# Design review: a nanobody against VirG

The starting design is a 114-residue nanobody (VHH) modelled against a largely helical face of the two-component response regulator VirG from Tritonibacter multivorans. All structures and outcomes here are a model's predictions, plausible but untested by experiment.

Target sequence: MAHVLVLEDDPGLRLVFAEALRRQGDRVDAVGSCAEAIAYLRCVCPSLVVLDLKIGSELSLSVADYAALRYPQLPVLCVTGCGMFAHGELFALSPNISCVLRKPVSIQDFRSTVQHMCTTLRCAAS

Starting nanobody: DVQLQESGGGLVQAGGSLRLSCAASGSISSFLSVGWWRQAPGKEREFVARIARGRGPFLADSVKGRFTISIDSAENTLALQMNRLKPEDTAVYYCFASSDREYWGQGTQVTVSS

Predicted structure:
Amino acid sequence: MAHVLVLEDDPGLRLVFAEALRRQGDRVDAVGSCAEAIAYLRCVCPSLVVLDLKIGSELSLSVADYAALRYPQLPVLCVTGCGMFAHGELFALSPNISCVLRKPVSIQDFRSTVQHMCTTLRCAAS
Amino acid sequence: DVQLQESGGGLVQAGGSLRLSCAASGSISSFLSVGWWRQAPGKEREFVARIARGRGPFLADSVKGRFTISIDSAENTLALQMNRLKPEDTAVYYCFASSDREYWGQGTQVTVSS
Repeated sequence: MAHVLVLEDDPGLRLVFAEALRRQGDRVDAVGSCAEAIAYLRCVCPSLVVLDLKIGSELSLSVADYAALRYPQLPVLCVTGCGMFAHGELFALSPNISCVLRKPVSIQDFRSTVQHMCTTLRCAAS
Repeated sequence: DVQLQESGGGLVQAGGSLRLSCAASGSISSFLSVGWWRQAPGKEREFVARIARGRGPFLADSVKGRFTISIDSAENTLALQMNRLKPEDTAVYYCFASSDREYWGQGTQVTVSS
């Protein structure tokens, strides 16, 4: 059982991601804004962060940067439809980004990726 | 209320150099990261370089070895040194800073003639 923070601004997709992980037995906290994600991370170190790179009109780089500063070994799964970065540049954005999934993402691939990351990676600062 | 102001843009021949500067109304050291992005006409804004707090600089593959990003804490400015400029570097360059939200400058035009 893993503890996953999901940052996704689309409420429908946020619910789909959260329910997919909850059905495999994970504890999921889901937020729709970068401010909410940072507020969460100030108090709680999850096992994994699922990070949508574009949140409304903003990029979620502040969340990635905060996670890297506060929890250097907290793995981050980046899920993005944005083409602002080459694939290798996404990994260079944060040392915490361990995987990248490009939208559209099948729920099966999403669940499998999260499960893999949670069984082989862990938050060292918690 | 955080304001970012770029300067140093202009016209330069291919192979030349420019130094961009970004002044911030608040302390640059208070941000989680600062950096530079660029946008050519008809294209998406693309990442150029950034410095995150507690980490060294990150540069886009297209500019590695040619551009250097630095912070002058005494002047409270972010700089981008651009060497060996190419026509494909022609764009509006934006200063960027992030904390609990993102802040963007108005942009400065860089034009590289062949």

Numbering runs sequentially along each chain rather than following an antibody scheme, and all mutations are in the binder.

The binder's R50 and R55, in CDR2, form salt bridges with target D65, while its F58 rests on target A92. In CDR1, S33 hydrogen-bonds to the same aspartate and L32 lies against target S62 and Y66. Framework residues W37 and F47 cover a hydrophobic patch made of target L59, L61, M84 and F85. CDR3 reaches the target's E58–L59 loop through E102.

## Variant 1

With F58->Q, D100->E and E102->D, the design outperforms the start in silico. Binder F58 only leaned on target A92, whereas glutamine hydrogen-bonds to the backbone of target A92 and L93 and lies against L93. Binder D100 merely grazed target I38, but glutamate, one carbon longer, reaches a salt bridge with target R42. The shorter D102 gives up some packing against target L59 while keeping the hydrogen bond to its backbone.

The new polar contacts are the likely benefit, though their shares cannot be separated. All three mutations carry forward into the current lead.

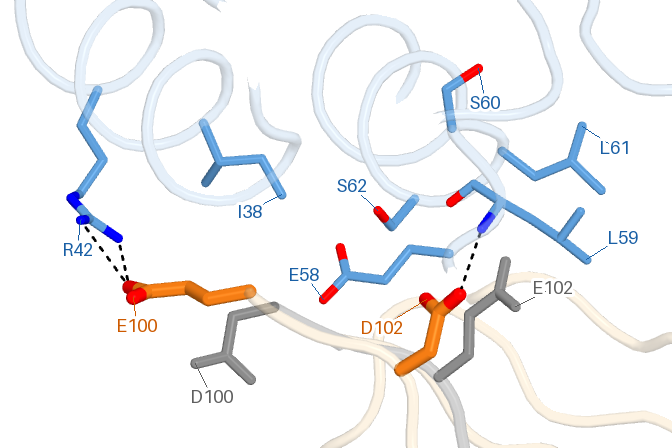
Binder E102->D and D100->E near target R42, E58 and L59, with old side chains in gray, new ones in orange and target residues in blue. Throughout, dashed lines are the polar contacts of just the one model drawn; the description keeps to bonds found in a majority of the models.

## Variant 2

R50->Y with S99->R makes binding far less likely, by the model. In the current lead, binder R50 lies along target L61, pairs with D65 and hydrogen-bonds to the L93 backbone. Tyrosine has neither its charge nor its flexibility. Binder S99 only skims target I38 and S62, and a long arginine may not fit there. The variant finds no reliable placement, so these explanations are inferred from the lead's contacts.

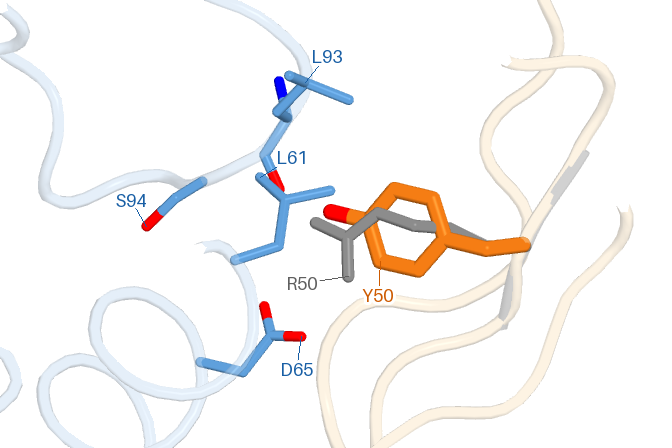
Binder R50->Y overlaid on the earlier design's pose, near target L61, D65 and L93.

## Variant 3

Under R55->G and S98->F, the modelled interface deteriorates sharply. Binder R55 supplies a salt bridge to target D65, a hydrogen bond to the L93 backbone and packing against P95, none of which glycine can offer. Phenylalanine adds a large ring where binder S98 just brushed target S62. The model cannot settle on a pose, and either change could be responsible.

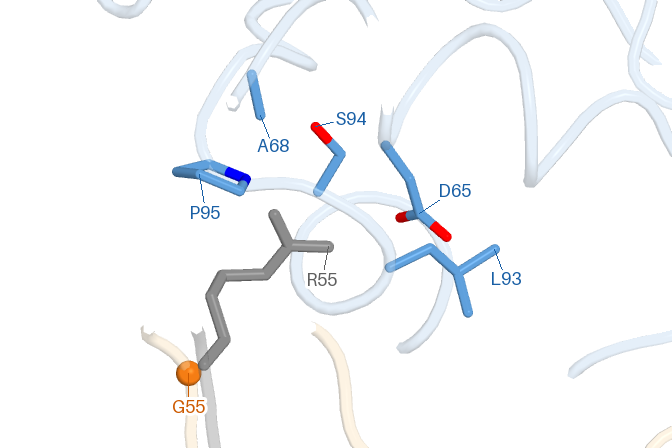
Binder R55->G beside target D65, L93 and P95.

## Variant 4

The pair S98->Y and S99->G underperforms the current lead by a wide margin in silico. Unlike the serine, binder Y98 makes extensive contact, lying against target L61, S62 and D65 and hydrogen-bonding to D65 and the L61 backbone. G99 stays as peripheral as S99 was.

However, binder S33 loses its hydrogen bond to target D65, and binder W37 loses target L61. The ring may be displacing existing partners, or glycine may loosen CDR3. Extra contacts at one position need not make a better interface.

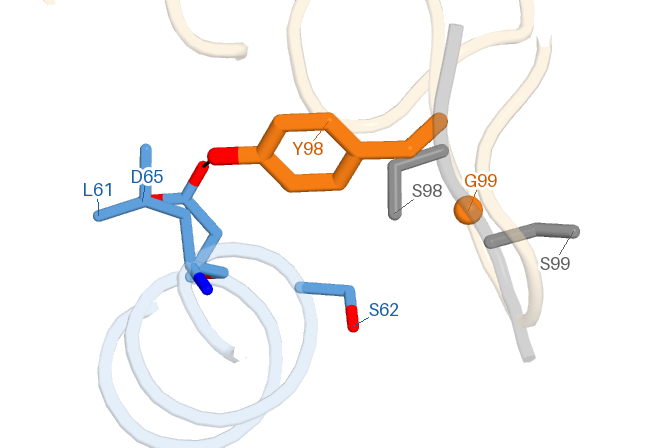
Binder S98->Y and S99->G next to target L61, S62 and D65.

## Variant 5

Combining R50->V, R55->Y and S99->R is predicted to weaken binding greatly. Both binder arginines that paired with target D65 and the L93 backbone become neutral residues, and valine is too short to span that gap. The new arginine at 99, by target I38 and S62, evidently does not compensate. No dependable pose emerges.

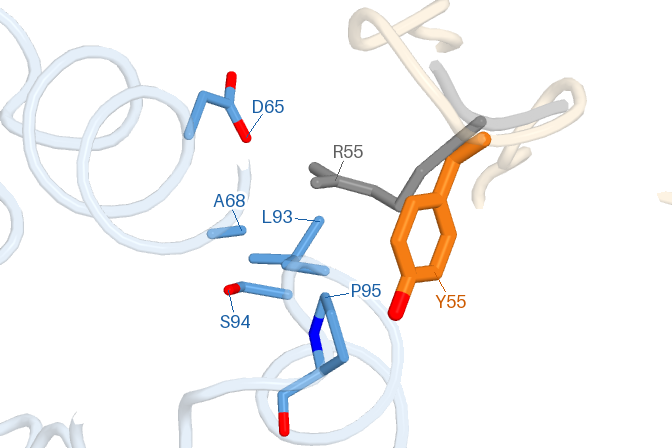
Binder R55->Y superimposed on the earlier design's pose, near target D65, L93 and P95.

## Variant 6

With R50->Y and R55->S, the nanobody is much less likely to bind, by the model. Both replacements carry hydroxyls that could donate hydrogen bonds, but neither can balance the charge on target D65 as the arginines did. The model fails to place the binder with confidence, which suggests that polarity alone is not enough here.

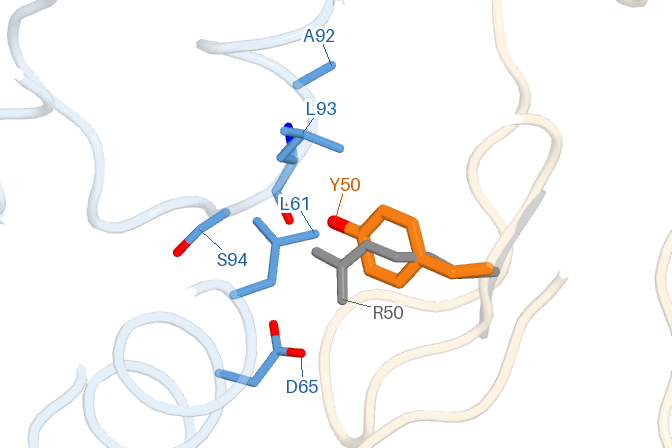
Binder R50->Y laid over the earlier design's pose, beside target L61, D65 and L93.

## Variant 7

R55->G together with Q58->I underperforms the current lead in silico. Binder G55 has no lasting contact with the target, giving up the links to D65, L93 and P95. Isoleucine cannot reproduce the glutamine's hydrogen bonds to the target A92 and L93 backbone and only grazes A92.

A pose survives, and the decline is milder than in variant 3, which also carries R55->G. That hints that S98->F did additional harm there, although the two also differ at position 58.

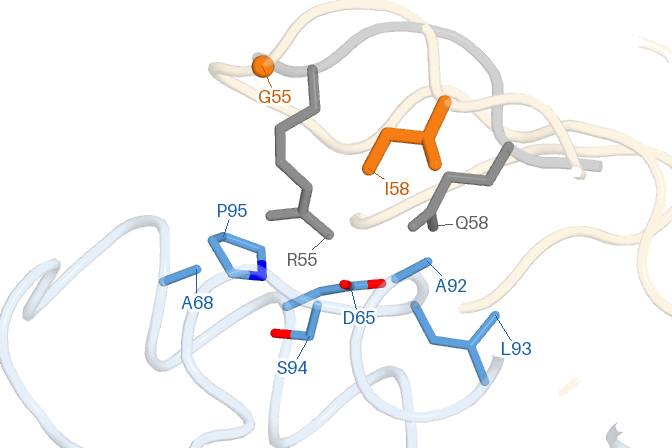
Binder R55->G and Q58->I near target D65, A92, L93 and P95.

## Variant 8

The modelled interface deteriorates severely with S33->N and R50->H. Both binder positions originally engaged target D65, serine through a hydrogen bond and arginine through a salt bridge. Asparagine is bulkier than serine, while histidine is shorter than arginine and mostly neutral, so it is probably a poor link between target D65 and L93. No convincing pose remains to show which change matters more.

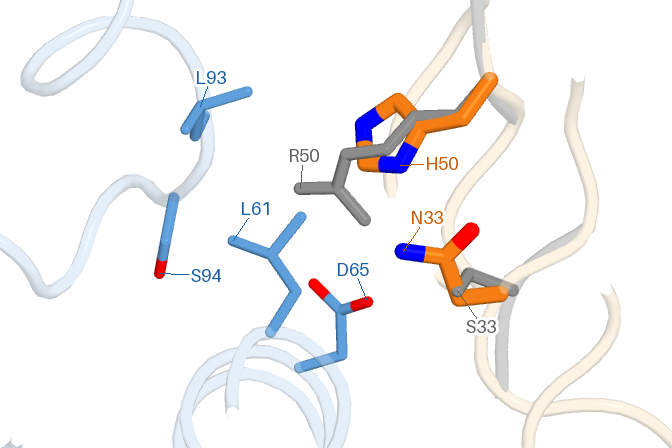
Binder R50->H and S33->N set on the earlier design's pose, by target L61, D65 and L93.

## Variant 9

A52->K and E100->F are predicted to weaken binding substantially, leaving no trustworthy pose. Phenylalanine cannot keep binder E100's salt bridge with target R42. Binder A52 sits at the fringe of target D65, so lysine might seem a natural partner, but it could crowd the arginines already there. The two effects cannot be told apart.

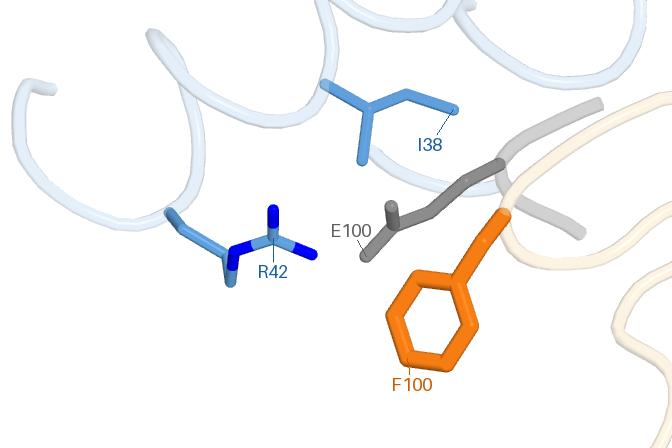
Binder E100->F overlaid on the earlier design's pose, near target I38 and R42.

## Variant 10

The combination of L32->Y, R50->Y and R53->K falls far below the current lead in silico. Binder L32 fitted against target S62 and Y66, where tyrosine demands more room. The change at 53 is conservative, at a residue hardly in contact with target L69. The model again cannot place the binder, and losing R50's bridge to target D65, common to every R50->Y variant, is the likeliest cause.

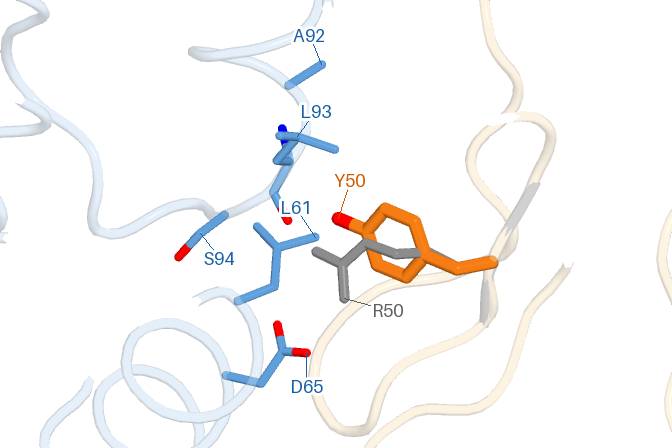
Binder R50->Y superimposed on the earlier design's pose, next to target L61, D65 and L93.

## Variant 11

R50->V with R55->Y leaves the design far less likely to bind, by the model. This is variant 5 with binder S99 retained, and it likewise has no reliable pose. Replacing the two arginines is therefore sufficient for the decline, presumably because target D65 and the L93 backbone lose their main partners.

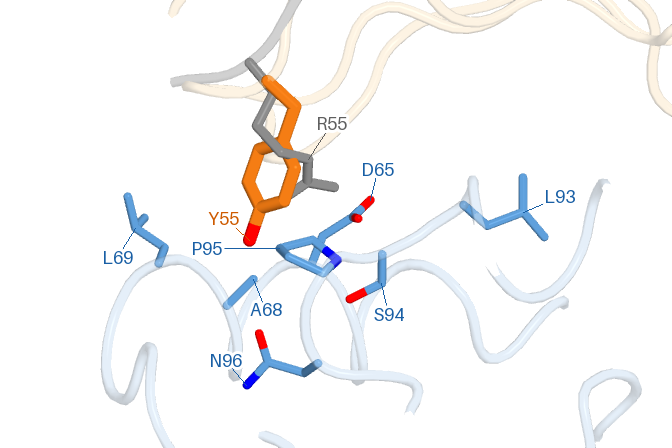
Binder R55->Y laid over the earlier design's pose, by target D65, L93 and P95.

## Variant 12

With A52->P and R53->E, the modelled interface improves. Binder E53 settles against target L69, which the arginine only brushed. P52 remains at the edge of target D65, like the alanine, but may stiffen CDR2. Elsewhere, binder F47 gains contact with target E89, and binder E100 with target A35.

There are losses too: binder S33's hydrogen bond to target D65, W37's contact with target L61 and Q58's hydrogen bond to target A92. The contacts thus do not clearly explain the gain, and neither mutation is isolated. Both carry forward, making this the current lead.

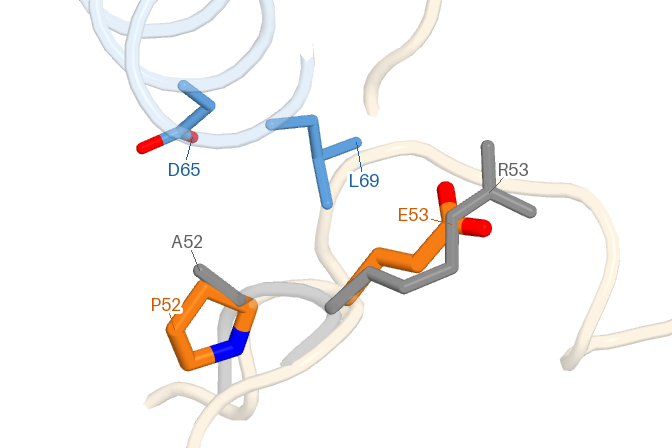
Binder R53->E and A52->P beside target D65 and L69.

## Variant 13

E53->R, Q58->N and D102->F are predicted to weaken binding markedly. The restored arginine loses close contact with target L69, and the shorter asparagine bonds to the target A92 backbone instead of L93. Binder F102 lies against target E58 and L59 but lacks the aspartate's hydrogen bonds to that loop.

Binder R50 also slips off target L61. Binder S33 regains target D65, and binder D61 forms a backbone hydrogen bond to target E89, though this brings two negative charges close together.

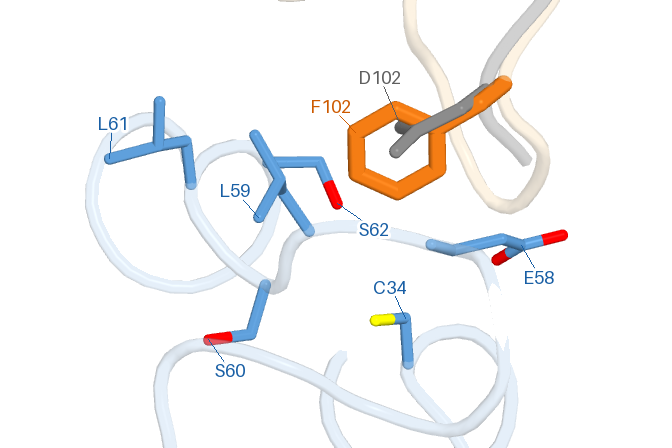
Binder D102->F against the target loop containing E58 and L59.

## Variant 14

The set L32->Y, R50->K and R101->G performs much worse than the current lead in silico. Binder K50 preserves the salt bridge to target D65 and the hydrogen bond to L93, but leaves L61. Binder Y32 shifts from target S62 toward D65 and L69, retains Y66 and hydrogen-bonds to R42. Position 101 stays marginal, though glycine removes a positive charge near target E58.

Binder S33 and S98 now hydrogen-bond to target D65, while binder R55 loses its bonds to both D65 and L93. That loss may be the main cost, but it cannot be assigned to one mutation.

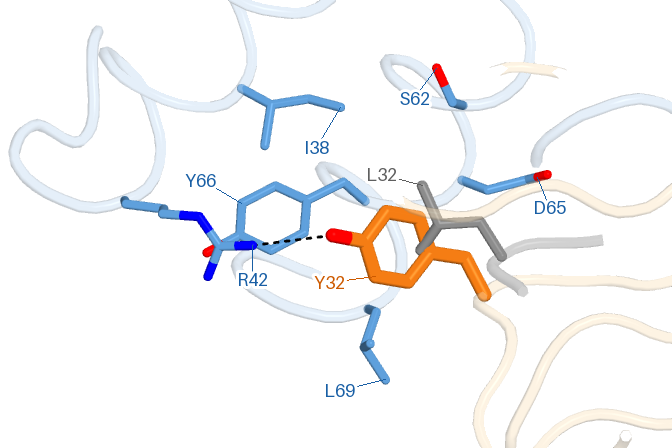
Binder L32->Y among target R42, D65, Y66 and L69.

## Variant 15

With E53->R, Q58->N and D102->Y, binding is less likely, by the model. Binder R53 and N58 behave as in variant 13, loosening contact with target L69 and L93. Binder Y102 touches only target L59, without the aspartate's hydrogen bonds, and binder R55 loses its bond to the target L93 backbone.

Only position 102 distinguishes this from variant 13, so tyrosine appears less costly than phenylalanine. The contacts do not show why.

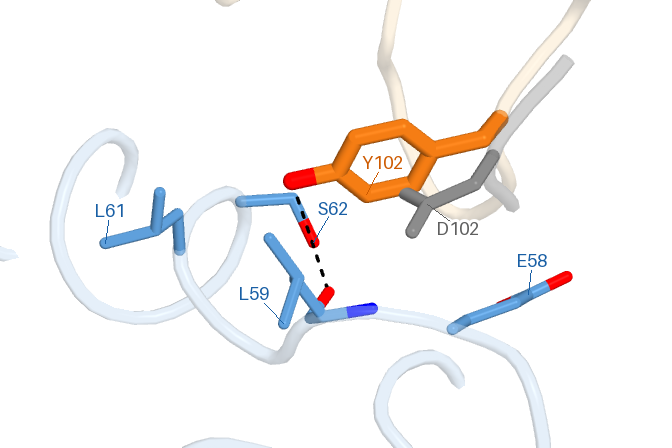
Binder D102->Y near target E58 and L59.

## Variant 16

Under E100->P and D102->Y, the modelled interface deteriorates heavily. Binder P100 keeps the glutamate's contact with target A35 and I38 but cannot pair with R42. Y102 again exchanges hydrogen bonds to the target's E58–L59 loop for nonpolar contact with L59, and binder D61 again sits near the like charge of target E89. CDR3 loses both acidic anchors, which suggests that packing alone cannot replace them.

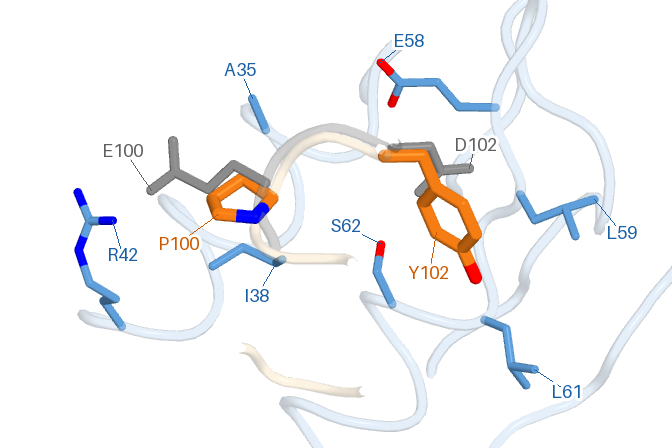
Binder E100->P and D102->Y near target A35, I38, R42, E58 and L59.

## The final design

The best design overall is variant 12, carrying A52->P, R53->E, F58->Q, D100->E and E102->D. It far outperforms the start in silico, although confidence in its predicted interface is only moderate.

Final nanobody: DVQLQESGGGLVQAGGSLRLSCAASGSISSFLSVGWWRQAPGKEREFVARIPEGRGPQLADSVKGRFTISIDSAENTLALQMNRLKPEDTAVYYCFASSERDYWGQGTQVTVSS

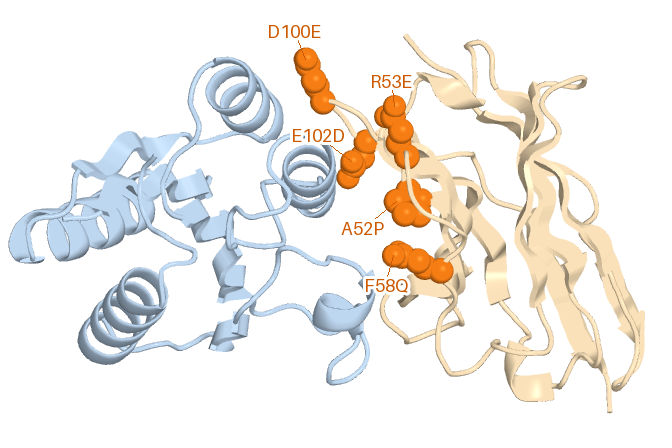
The final complex, with the target in pale blue, the binder in pale orange and side chains that differ from the start as orange spheres.

## What this target wants

The predictions favor arginines at binder positions 50 and 55, each linking target D65 to the L93 backbone. Every variant replacing either fares worse, even with lysine at 50, though none changes one alone. They also favor glutamine at binder 58 for target L93, glutamate at 100 for target R42 and aspartate at 102 for the target's E58–L59 loop. Binder P52 and E53, by target D65 and L69, are supported as a pair.

Binder L32 covers target S62 and Y66, while W37 and F47 cover the patch around target M84 and F85. These two framework residues are never varied, so their importance is inferred from contacts.

The predictions disfavor variants with aromatic rings at binder 32, 98, 100 or 102, and those that trade salt bridges or backbone hydrogen bonds for nonpolar bulk.